The target is small ribosomal subunit protein bS16 from Campylobacter fetus subsp. fetus.

Target sequence: MATVVRLTRMGRNKRPFYRIVVTDSRKRRDSGWIESIGYYNPMVEPEVVKVDADRLAYWKSVGAKLSDRVARITK

Starting antibody Fv, numbered sequentially along each chain: VH: QVQLVQSGAEVKKPGASVKVSCKAFGYTFTDYSMHWVRQAPGQGLEWVGWIELDLGITRYAQKFQGRVTMTRDTSISTAYMELSRLRSDDTAVYYCARSPAFTLSYMDSWGQGTMVTVSS VL: DIQMTQSPSSVSASVGDRVTIACQASQYIYFQVNWYQQRPGKAPQLLIYKANNLDSGVPSRFSGSGSGTDFTLTINSLQPEDFATYYCQQGSSDLWTFGGGTKLEIK

The two are predicted to dock like this:
């Protein structure tokens, strides 16, 4: 399964803010996403992680791979 | 019942600003997000931007970047869109529309629209 | 940005007809297309989300199909209330875009 859950940068601003998205790693970088399931803001203390737990669990159950960063922030 | 009620029609001169409100009823406001969409007379729909209503995170279409500000007041379940430096081609009906989740999703409920007329 | 090309821009049809409206994305968007109906003088309403899911209360004569870049909305057996303008919209990126719309008129 080439489905991955990863971070994508939100907009083109200087401030790193991310969406947590589900994509197909076999598709071109300029492709859209399969699903947006949350967001991650590392620029505040404490960091903000907000994810749809049911959707994350579904994608994990069907074999999607979490990137290292997504795996860490969703523990 | 989910309902979005927008502020009344506005007439503005070029160079002015307008602030449109959108009050939400029938659901937990901060669990969702809000879009703004406009429609010039006789034209199609144009997405203006989006606000996540809990933390106030925003995204604007490039065309409006630097002229639009989206805010909310969670104590009264109200979202706002302010458009500055108005010009005649900003004349349109402005709609608010709710996403069914806090993430980007489809627009399942729409306000009645607010006519903004910009004329000299 | 992902652009949505919608066709035709208008169609004239009779009650009982079958109508198909097309929408093409400039980039691969999986199933992330939504369809809206707008009756004259009214706000738009959600019709179909994520390519083929009917919103609650939408009659079964409406259907959506497609994936990737090519999507269709089909209305089987048109009813008088279906004469409206239809918009596709991509939900696969941070910056949303609409198709240009298709006006469905009574013949």
């Amino acid at each position: 399964m080439a489905t991955v859950v990863r971070l994508t940068r939100m907009g083109r601003n200087k401030r790193p803010f991310y969406r947590i998205v589900v994509t197909d790693s076999r598709k071109r970088r300029d492709s859209g996403w399969i699903e947006s399931i949350g967001y991650y803001n590392p620029m505040v203390e404490p960091e903000v992680v907000k994810v749809d737990a049911d959707r994350l669990a579904y994608w994990k159950s069907v074999g999607a791979k979490l990137s290292d960063r997504v795996a860490r922030i969703t523990k | 019942q989910v309902q979005l009620v927008q502020s009344g029609a506005e007439v503005k001169k070029p160079g002015a600003s307008v602030k449109v409100s959108c009050k939400a009823f029938g659901y937990t406001f901060t669990d969702y997000s809000m879009h703004w969409v406009r429609q010039a007379p006789g034209q199609g729909l144009e997405w203006v931007g989006w606000i996540e209503l809990d933390l106030g995170i925003t995204r604007y279409a490039q065309k409006f970047q630097g002229r639009v500000t989206m805010t909310r007041d969670t104590s009264i379940s109200t979202a706002y869109m302010e458009l500055s430096r108005l010009r005649s081609d900003d004349t349109a009906v402005y709609y608010c529309a709710r996403s069914p989740a806090f993430t980007l999703s489809y627009m399942d409920s729409w306000g009645q629209g607010t006519m903004v007329t910009v004329s000299s | 940005d992902i652009q949505m090309t919608q066709s035709p821009s208008s169609v004239s049809a009779s009650v009982g007809d079958r109508v198909t409206i097309a929408c093409q994305a400039s980039q691969y968007i999986y199933f992330q297309v939504n369809w809206y109906q707008q009756r004259p003088g009214k706000a738009p309403q959600l019709l179909i989300y994520k390519a083929n899911n009917l919103d609650s209360g939408v009659p079964s004569r409406f259907s959506g199909s497609g994936s990737g870049t090519d999507f269709t909305l089909t209305i089987n057996s048109l009813q008088p209330e279906d004469f409206a303008t239809y918009y596709c919209q991509q939900g696969s990126s941070d910056l949303w875009t609409f198709g240009g719309g298709t006006k469905l008129e009574i013949k």

All structures and binding outcomes here are computed predictions, and none has been measured in an experiment.

How would heavy T103S change the binder's engagement with the target?

Predicted engagement stays about the same, so the parent sequence is kept. In CDR-H3, threonine rests against target S36 and I37, whereas serine, lacking the methyl group, only grazes S36. A new hydrogen bond from the heavy F102 backbone to target S36 may offset the loss.

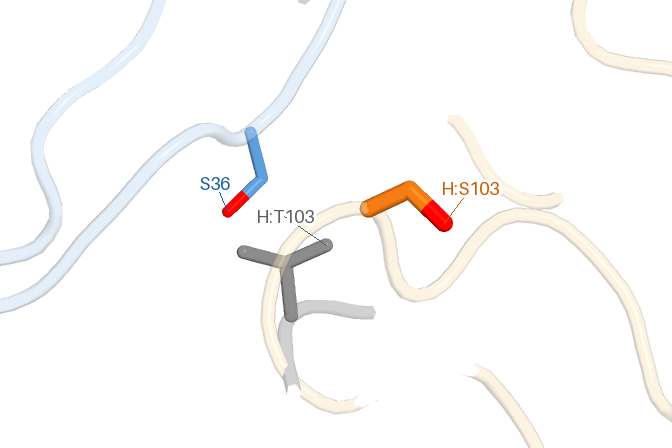
Heavy T103S beside target S36, with the old side chain in gray, the new one in orange and the target in blue. Each close-up shows one of several predicted models, with close polar atoms joined by dashes; the discussion ignores those that don't recur across predictions.

True or false: heavy L55W with light I29L, S93M and D94E would boost affinity?

False; predicted affinity goes down, and the variant is dropped. In CDR-H2, tryptophan leaves target Y39 for F17, N41, V44 and V48. Light L29 loses a faint contact with target W33, light M93 meets target G32, and light E94 keeps the salt bridge to target R19. Heavy E52 loses its salt bridge to target K50, a possible cost, but no single mutation can be blamed.

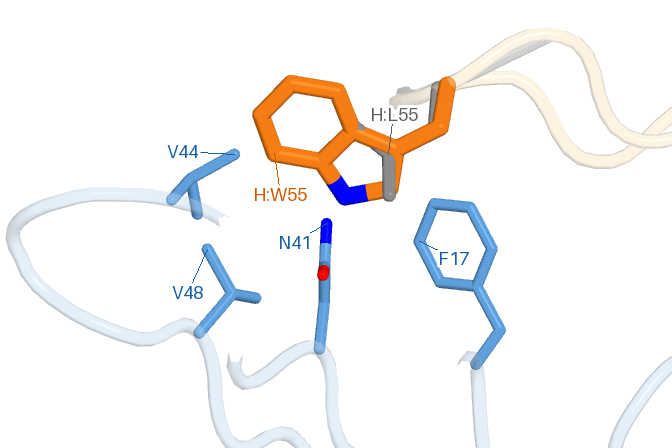
Heavy L55W with target F17, N41, V44 and V48, the old binder overlaid on the new pose.

Should heavy L104F go into the affinity-maturation round?

Not on this parent sequence, where it is predicted to undermine binding. Both side chains lie against target R19 and W33 from CDR-H3. Elsewhere, heavy E52 loses its salt bridge to target K50, and heavy L55 and I57 leave target Y39, suggesting that the larger ring unsettles this version of CDR-H2.

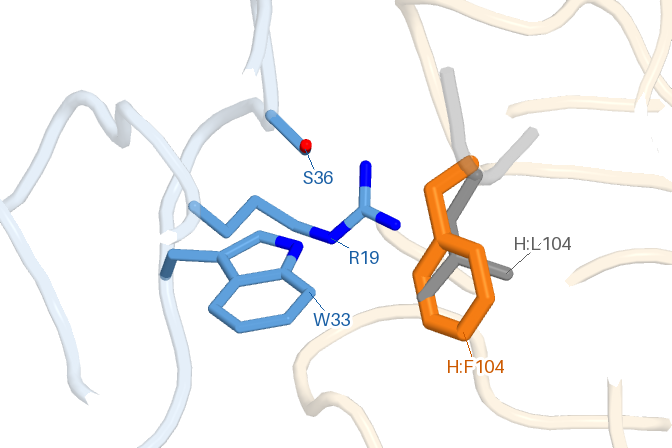
Heavy L104F with target R19, W33 and S36.

Is heavy R59T affinity-enhancing, affinity-reducing or affinity-neutral?

Affinity-neutral in the prediction, so arginine stays. The shorter threonine gives up most of this CDR-H2 position's contact with target M10, while heavy Q62 gains a hydrogen bond to target R12. The long side chain appears dispensable.

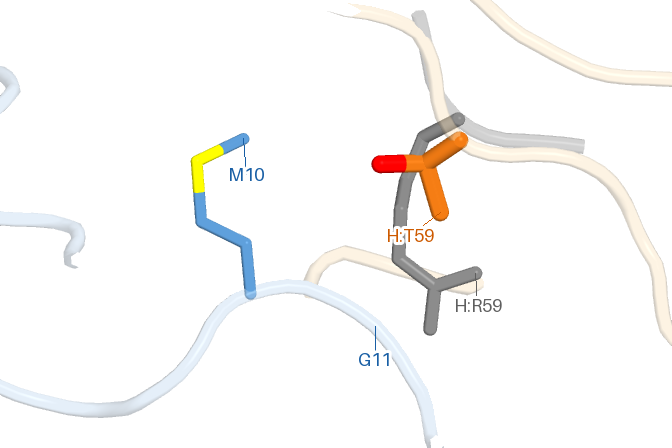
Heavy R59T with target M10 and G11.

How would heavy E52W and F102Y with light S92N and S93Q change engagement?

They weaken modelled engagement and are set aside. Heavy W52 touches target M10 and Y39 but lacks glutamate's hydrogen bond to Y39 and salt bridge to K50. Heavy Y102 adds backbone bonds to target S36 and G38, and both light residues stay by target W33. Heavy D54 also loses its bridge to target K50, so the added bulk may not repay the lost polar contacts.

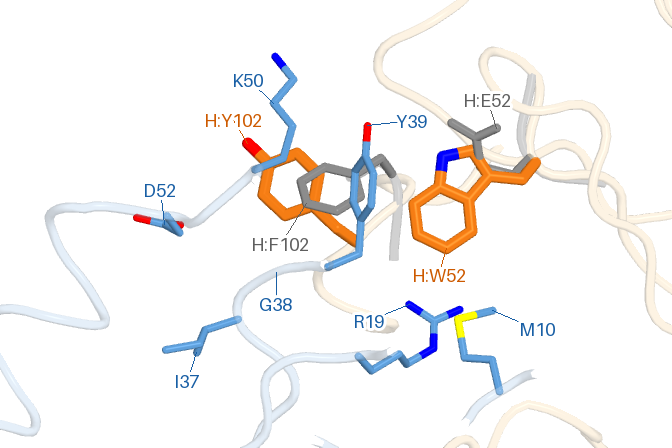
Heavy F102Y and E52W with target M10, Y39, K50 and nearby residues, the old binder overlaid on the new pose.

True or false: heavy S33Y, E52I and L55F with light S93T would raise affinity?

True; predicted affinity goes up, and this becomes the parent sequence. Heavy I52 trades glutamate's polar bonds for contact with target M10, F17 and Y39. Heavy F55 reaches beyond leucine's partner, target Y39, to F17, N41 and V48. Heavy Y33 in CDR-H1 and light T93 only brush the target, while light K50 gains a salt bridge to target E35.

Hydrophobic side chains plausibly suit this largely nonpolar patch well enough to outweigh the lost salt bridges to target K50, though the credit belongs to the group.

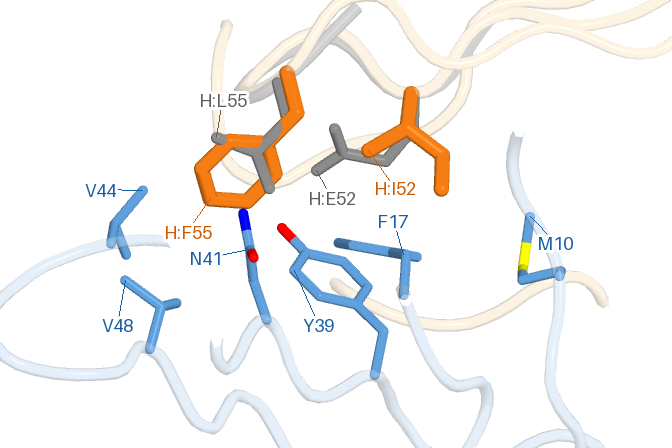
Heavy L55F and E52I with target M10, F17, Y39, N41, V44 and V48, the old binder overlaid on the new pose.

Does heavy W50Y belong in the affinity-maturation round?

Yes; it slightly boosts predicted binding and joins the parent sequence. In CDR-H2, tyrosine keeps tryptophan's contact with target M10 and adds a hydrogen bond to R19. Heavy Y33 now bonds to that arginine too. Tyrosine's pairing of a ring with a hydroxyl may suit a spot where nonpolar and charged residues meet.

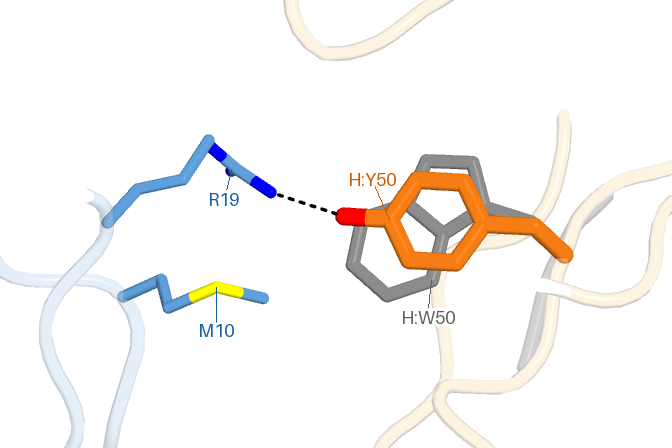
Heavy W50Y with target M10 and R19.

Which affinity category fits heavy F102I with light S92V, D94E and L95V: enhancing, reducing or neutral?

Neutral, as computed, and the parent sequence stands. Heavy I102 gives up the ring's contacts with target Y39 and V51 but forms backbone hydrogen bonds to R19 and G38. In CDR-L3, light V92 loses a hydrogen bond to target W33, light E94 loses the salt bridge to target R19, and light position 95 still makes no lasting contact. Gains and losses seem to cancel.

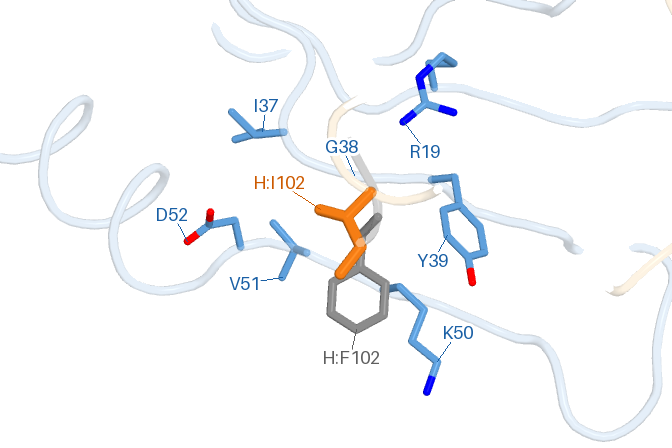
Heavy F102I with target R19, G38, Y39, K50 and their neighbours.

How would light S92V alone change engagement?

It slightly weakens predicted engagement, so serine stays. Valine keeps the backbone pairing with target W33 and leans on G32, but has no hydroxyl to bond to the W33 backbone. That loss may explain the dip, along with heavy I52 and F55 slipping off target F17.

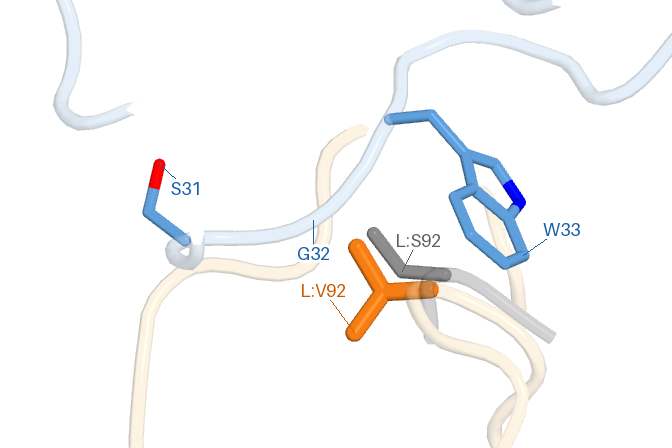
Light S92V with target S31, G32 and W33.

True or false: heavy F102I alone would boost affinity?

False; modelled affinity stays about level, and the variant is not kept. Its backbone again bonds to target R19 and G38, and the heavy A101 backbone also bonds to target R19. In an apparently even trade, heavy Y50 loses its bond to that arginine and heavy I52 leaves target M10 and Y39.

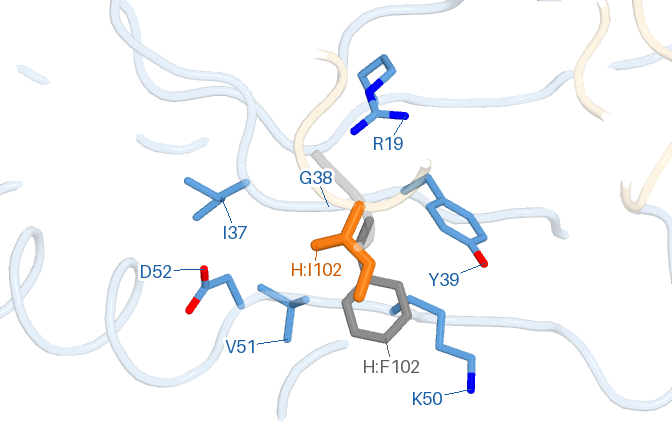
Heavy F102I with target R19, I37, G38, Y39, K50, V51 and D52.

Should heavy I57N, F102I and L104F with light S92V enter the maturation round?

They are optional; predicted binding seems unaffected, and the parent sequence stands. Heavy N57 in CDR-H2 loosens isoleucine's hold on target F17. Heavy F104 spans target M10, R19 and W33, where leucine touches W33 and bonds through its backbone to S36. Heavy I102 and light V92 repeat their earlier exchanges. The ring's wider reach may balance the losses.

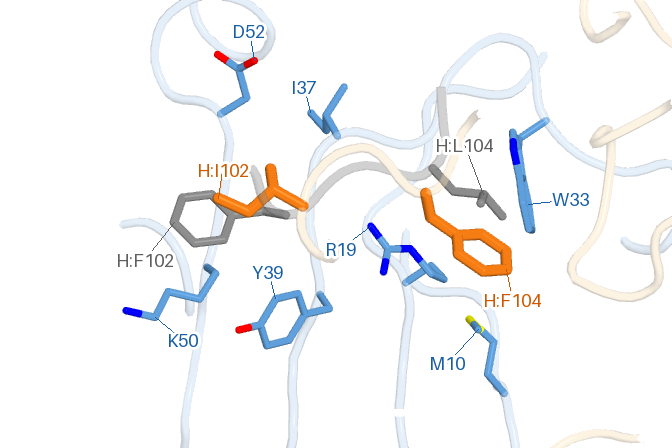
Heavy F102I and L104F with target M10, R19, W33, K50 and nearby residues.

Taken together, do heavy Y50W, D54K and F102I with light D94E enhance affinity, reduce it or leave it level?

They are predicted to be neutral and are not adopted. Heavy W50 and light E94 give up a hydrogen bond and a salt bridge to target R19, respectively, perhaps compensated by backbone bonds from heavy A101 and I102. Heavy position 54 only skims target Y39 and V48 with either charge.

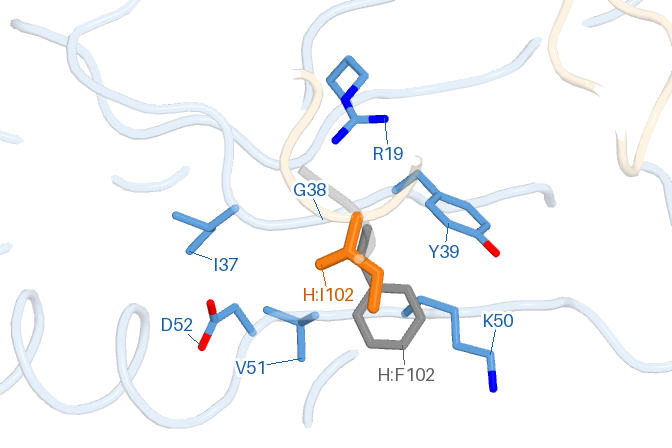
Heavy F102I with target R19, G38, K50, V51, D52 and their neighbours.

How would heavy F102I and L104F with light S92V and D94E change engagement?

They slightly strengthen predicted engagement, giving a new parent sequence. Heavy I102 makes its backbone bonds to target R19 and G38, heavy F104 covers target M10, R19 and W33, and light V92 lies against target G32. Light E94 exchanges the salt bridge to target R19 for contact with M10 and a bond to the G11 backbone. Heavy Y50 likewise switches from target R19 to G11.

The benefit seems to depend on the combination: alone, heavy F102I is neutral, light S92V is slightly harmful, and heavy L104F harms the starting design.

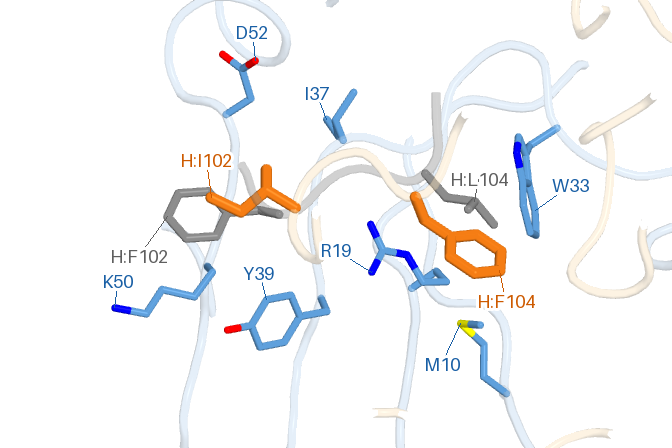
Heavy F102I and L104F with target M10, R19, W33, I37, Y39, K50 and D52.

True or false: heavy D54E would increase affinity?

False; computed affinity holds roughly steady, so aspartate stays. The longer glutamate hydrogen-bonds to target Y39, where aspartate has no stable contact. However, heavy Y50 loses its bond to target G11 and heavy R59 leaves target G11 and R12, which may cancel the gain.

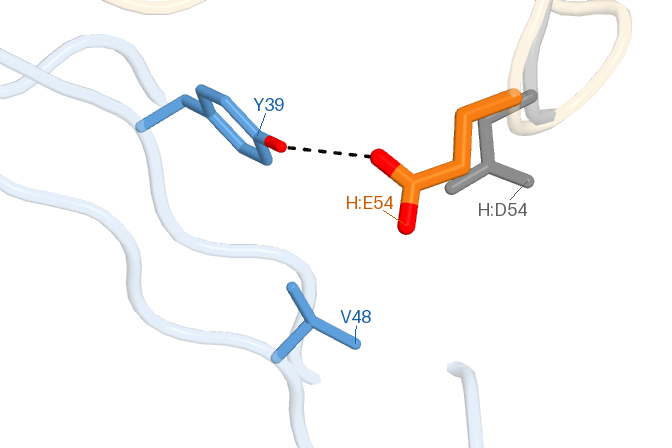
Heavy D54E with target Y39 and V48.

Should heavy I57N go into the maturation round by itself?

It is optional; modelled binding hardly changes, and isoleucine is kept. Asparagine replaces nonpolar contact with target F17 by a hydrogen bond to the R15 backbone, apparently of similar value.

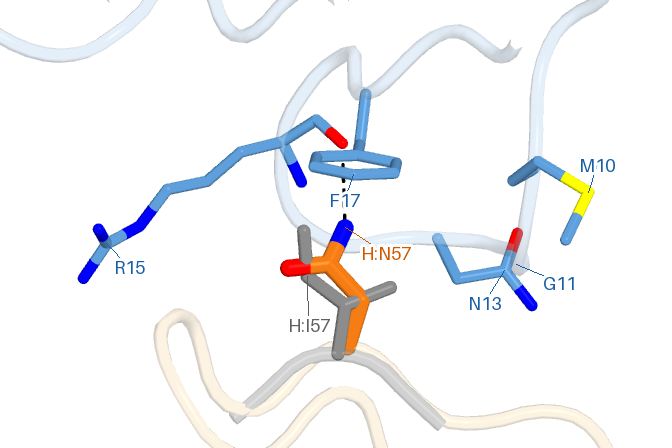
Heavy I57N with target M10, G11, N13, R15 and F17.

Is the reversion heavy Y50W affinity-enhancing, affinity-reducing or affinity-neutral?

Affinity-neutral by prediction, so tyrosine remains. Tryptophan retains contact with target M10 but loses the bond to G11. Tyrosine no longer bonds to target R19 in this parent sequence, which may be why its earlier advantage disappears.

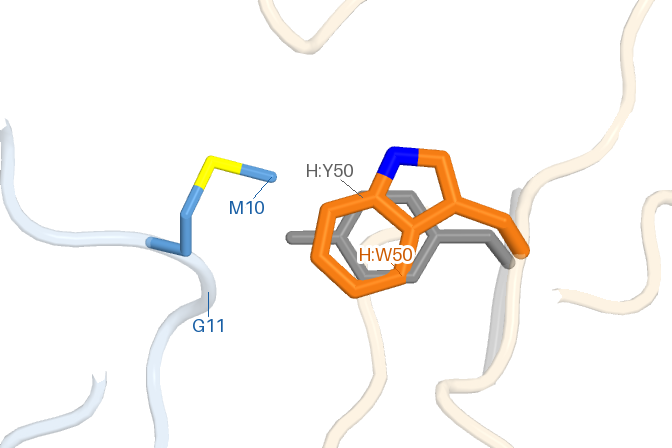
Heavy Y50W with target M10 and G11.

How would heavy T58Q with light Y28G, Y30L and V92Y change engagement?

They greatly weaken predicted engagement and are rejected. In CDR-L1, light G28 loses contact with target K27, and light L30 keeps only target I34, giving up D24, K27 and W33. Heavy Q58 gains a backbone bond to target R12 and light Y92 bonds to target K27, without rescuing the variant. Losing the broad CDR-L1 rings is the likeliest cause, although neither mutation is tested alone.

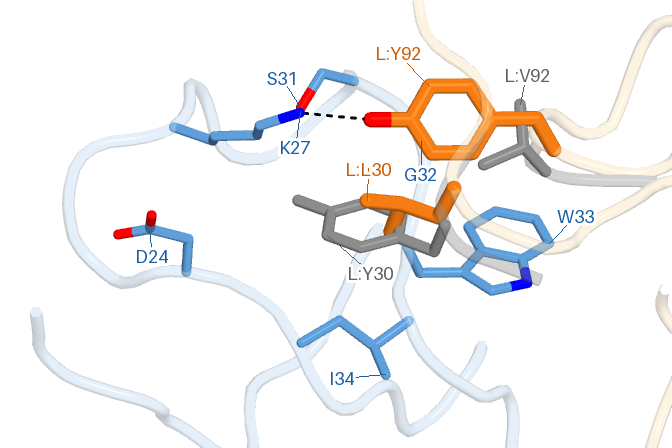
Light Y30L and V92Y with target D24, K27, S31, G32, W33 and I34.

Which design is best overall?

It carries heavy S33Y, W50Y, E52I, L55F, F102I and L104F with light S92V, S93T and D94E. It is predicted to bind far better than the start, with a confidently modelled interface.

Final sequence: VH: QVQLVQSGAEVKKPGASVKVSCKAFGYTFTDYYMHWVRQAPGQGLEWVGYIILDFGITRYAQKFQGRVTMTRDTSISTAYMELSRLRSDDTAVYYCARSPAITFSYMDSWGQGTMVTVSS VL: DIQMTQSPSSVSASVGDRVTIACQASQYIYFQVNWYQQRPGKAPQLLIYKANNLDSGVPSRFSGSGSGTDFTLTINSLQPEDFATYYCQQGVTELWTFGGGTKLEIK

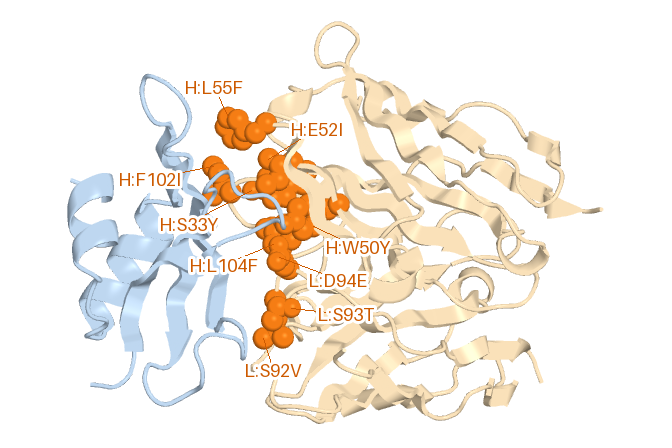
The final complex, with the target in pale blue, the binder in pale orange and side chains that differ from the start as orange spheres.

What does this target want from a binder?

The predictions favor hydrophobic side chains around target F17, supplied by heavy I52 and F55, with an aromatic at heavy 50 against target M10 and heavy Y33 bonding to target R19. In CDR-H3, they favor backbone bonds from heavy 101 and 102 to the target R19 and G38 region, combined with heavy F104 over target M10, R19 and W33. On the light chain, they favor tyrosines at 28 and 30 by target K27, backbone bonds from light 91 and 92 to target W33, and light K50 opposite target E35.

Heavy 54, 57, 59 and 103 tolerate the substitutions tried. The predictions argue against stripping the CDR-L1 rings, against the combinations with tryptophan at heavy 52 or 55, and against introducing heavy L104F or light S92V without their accompanying mutations.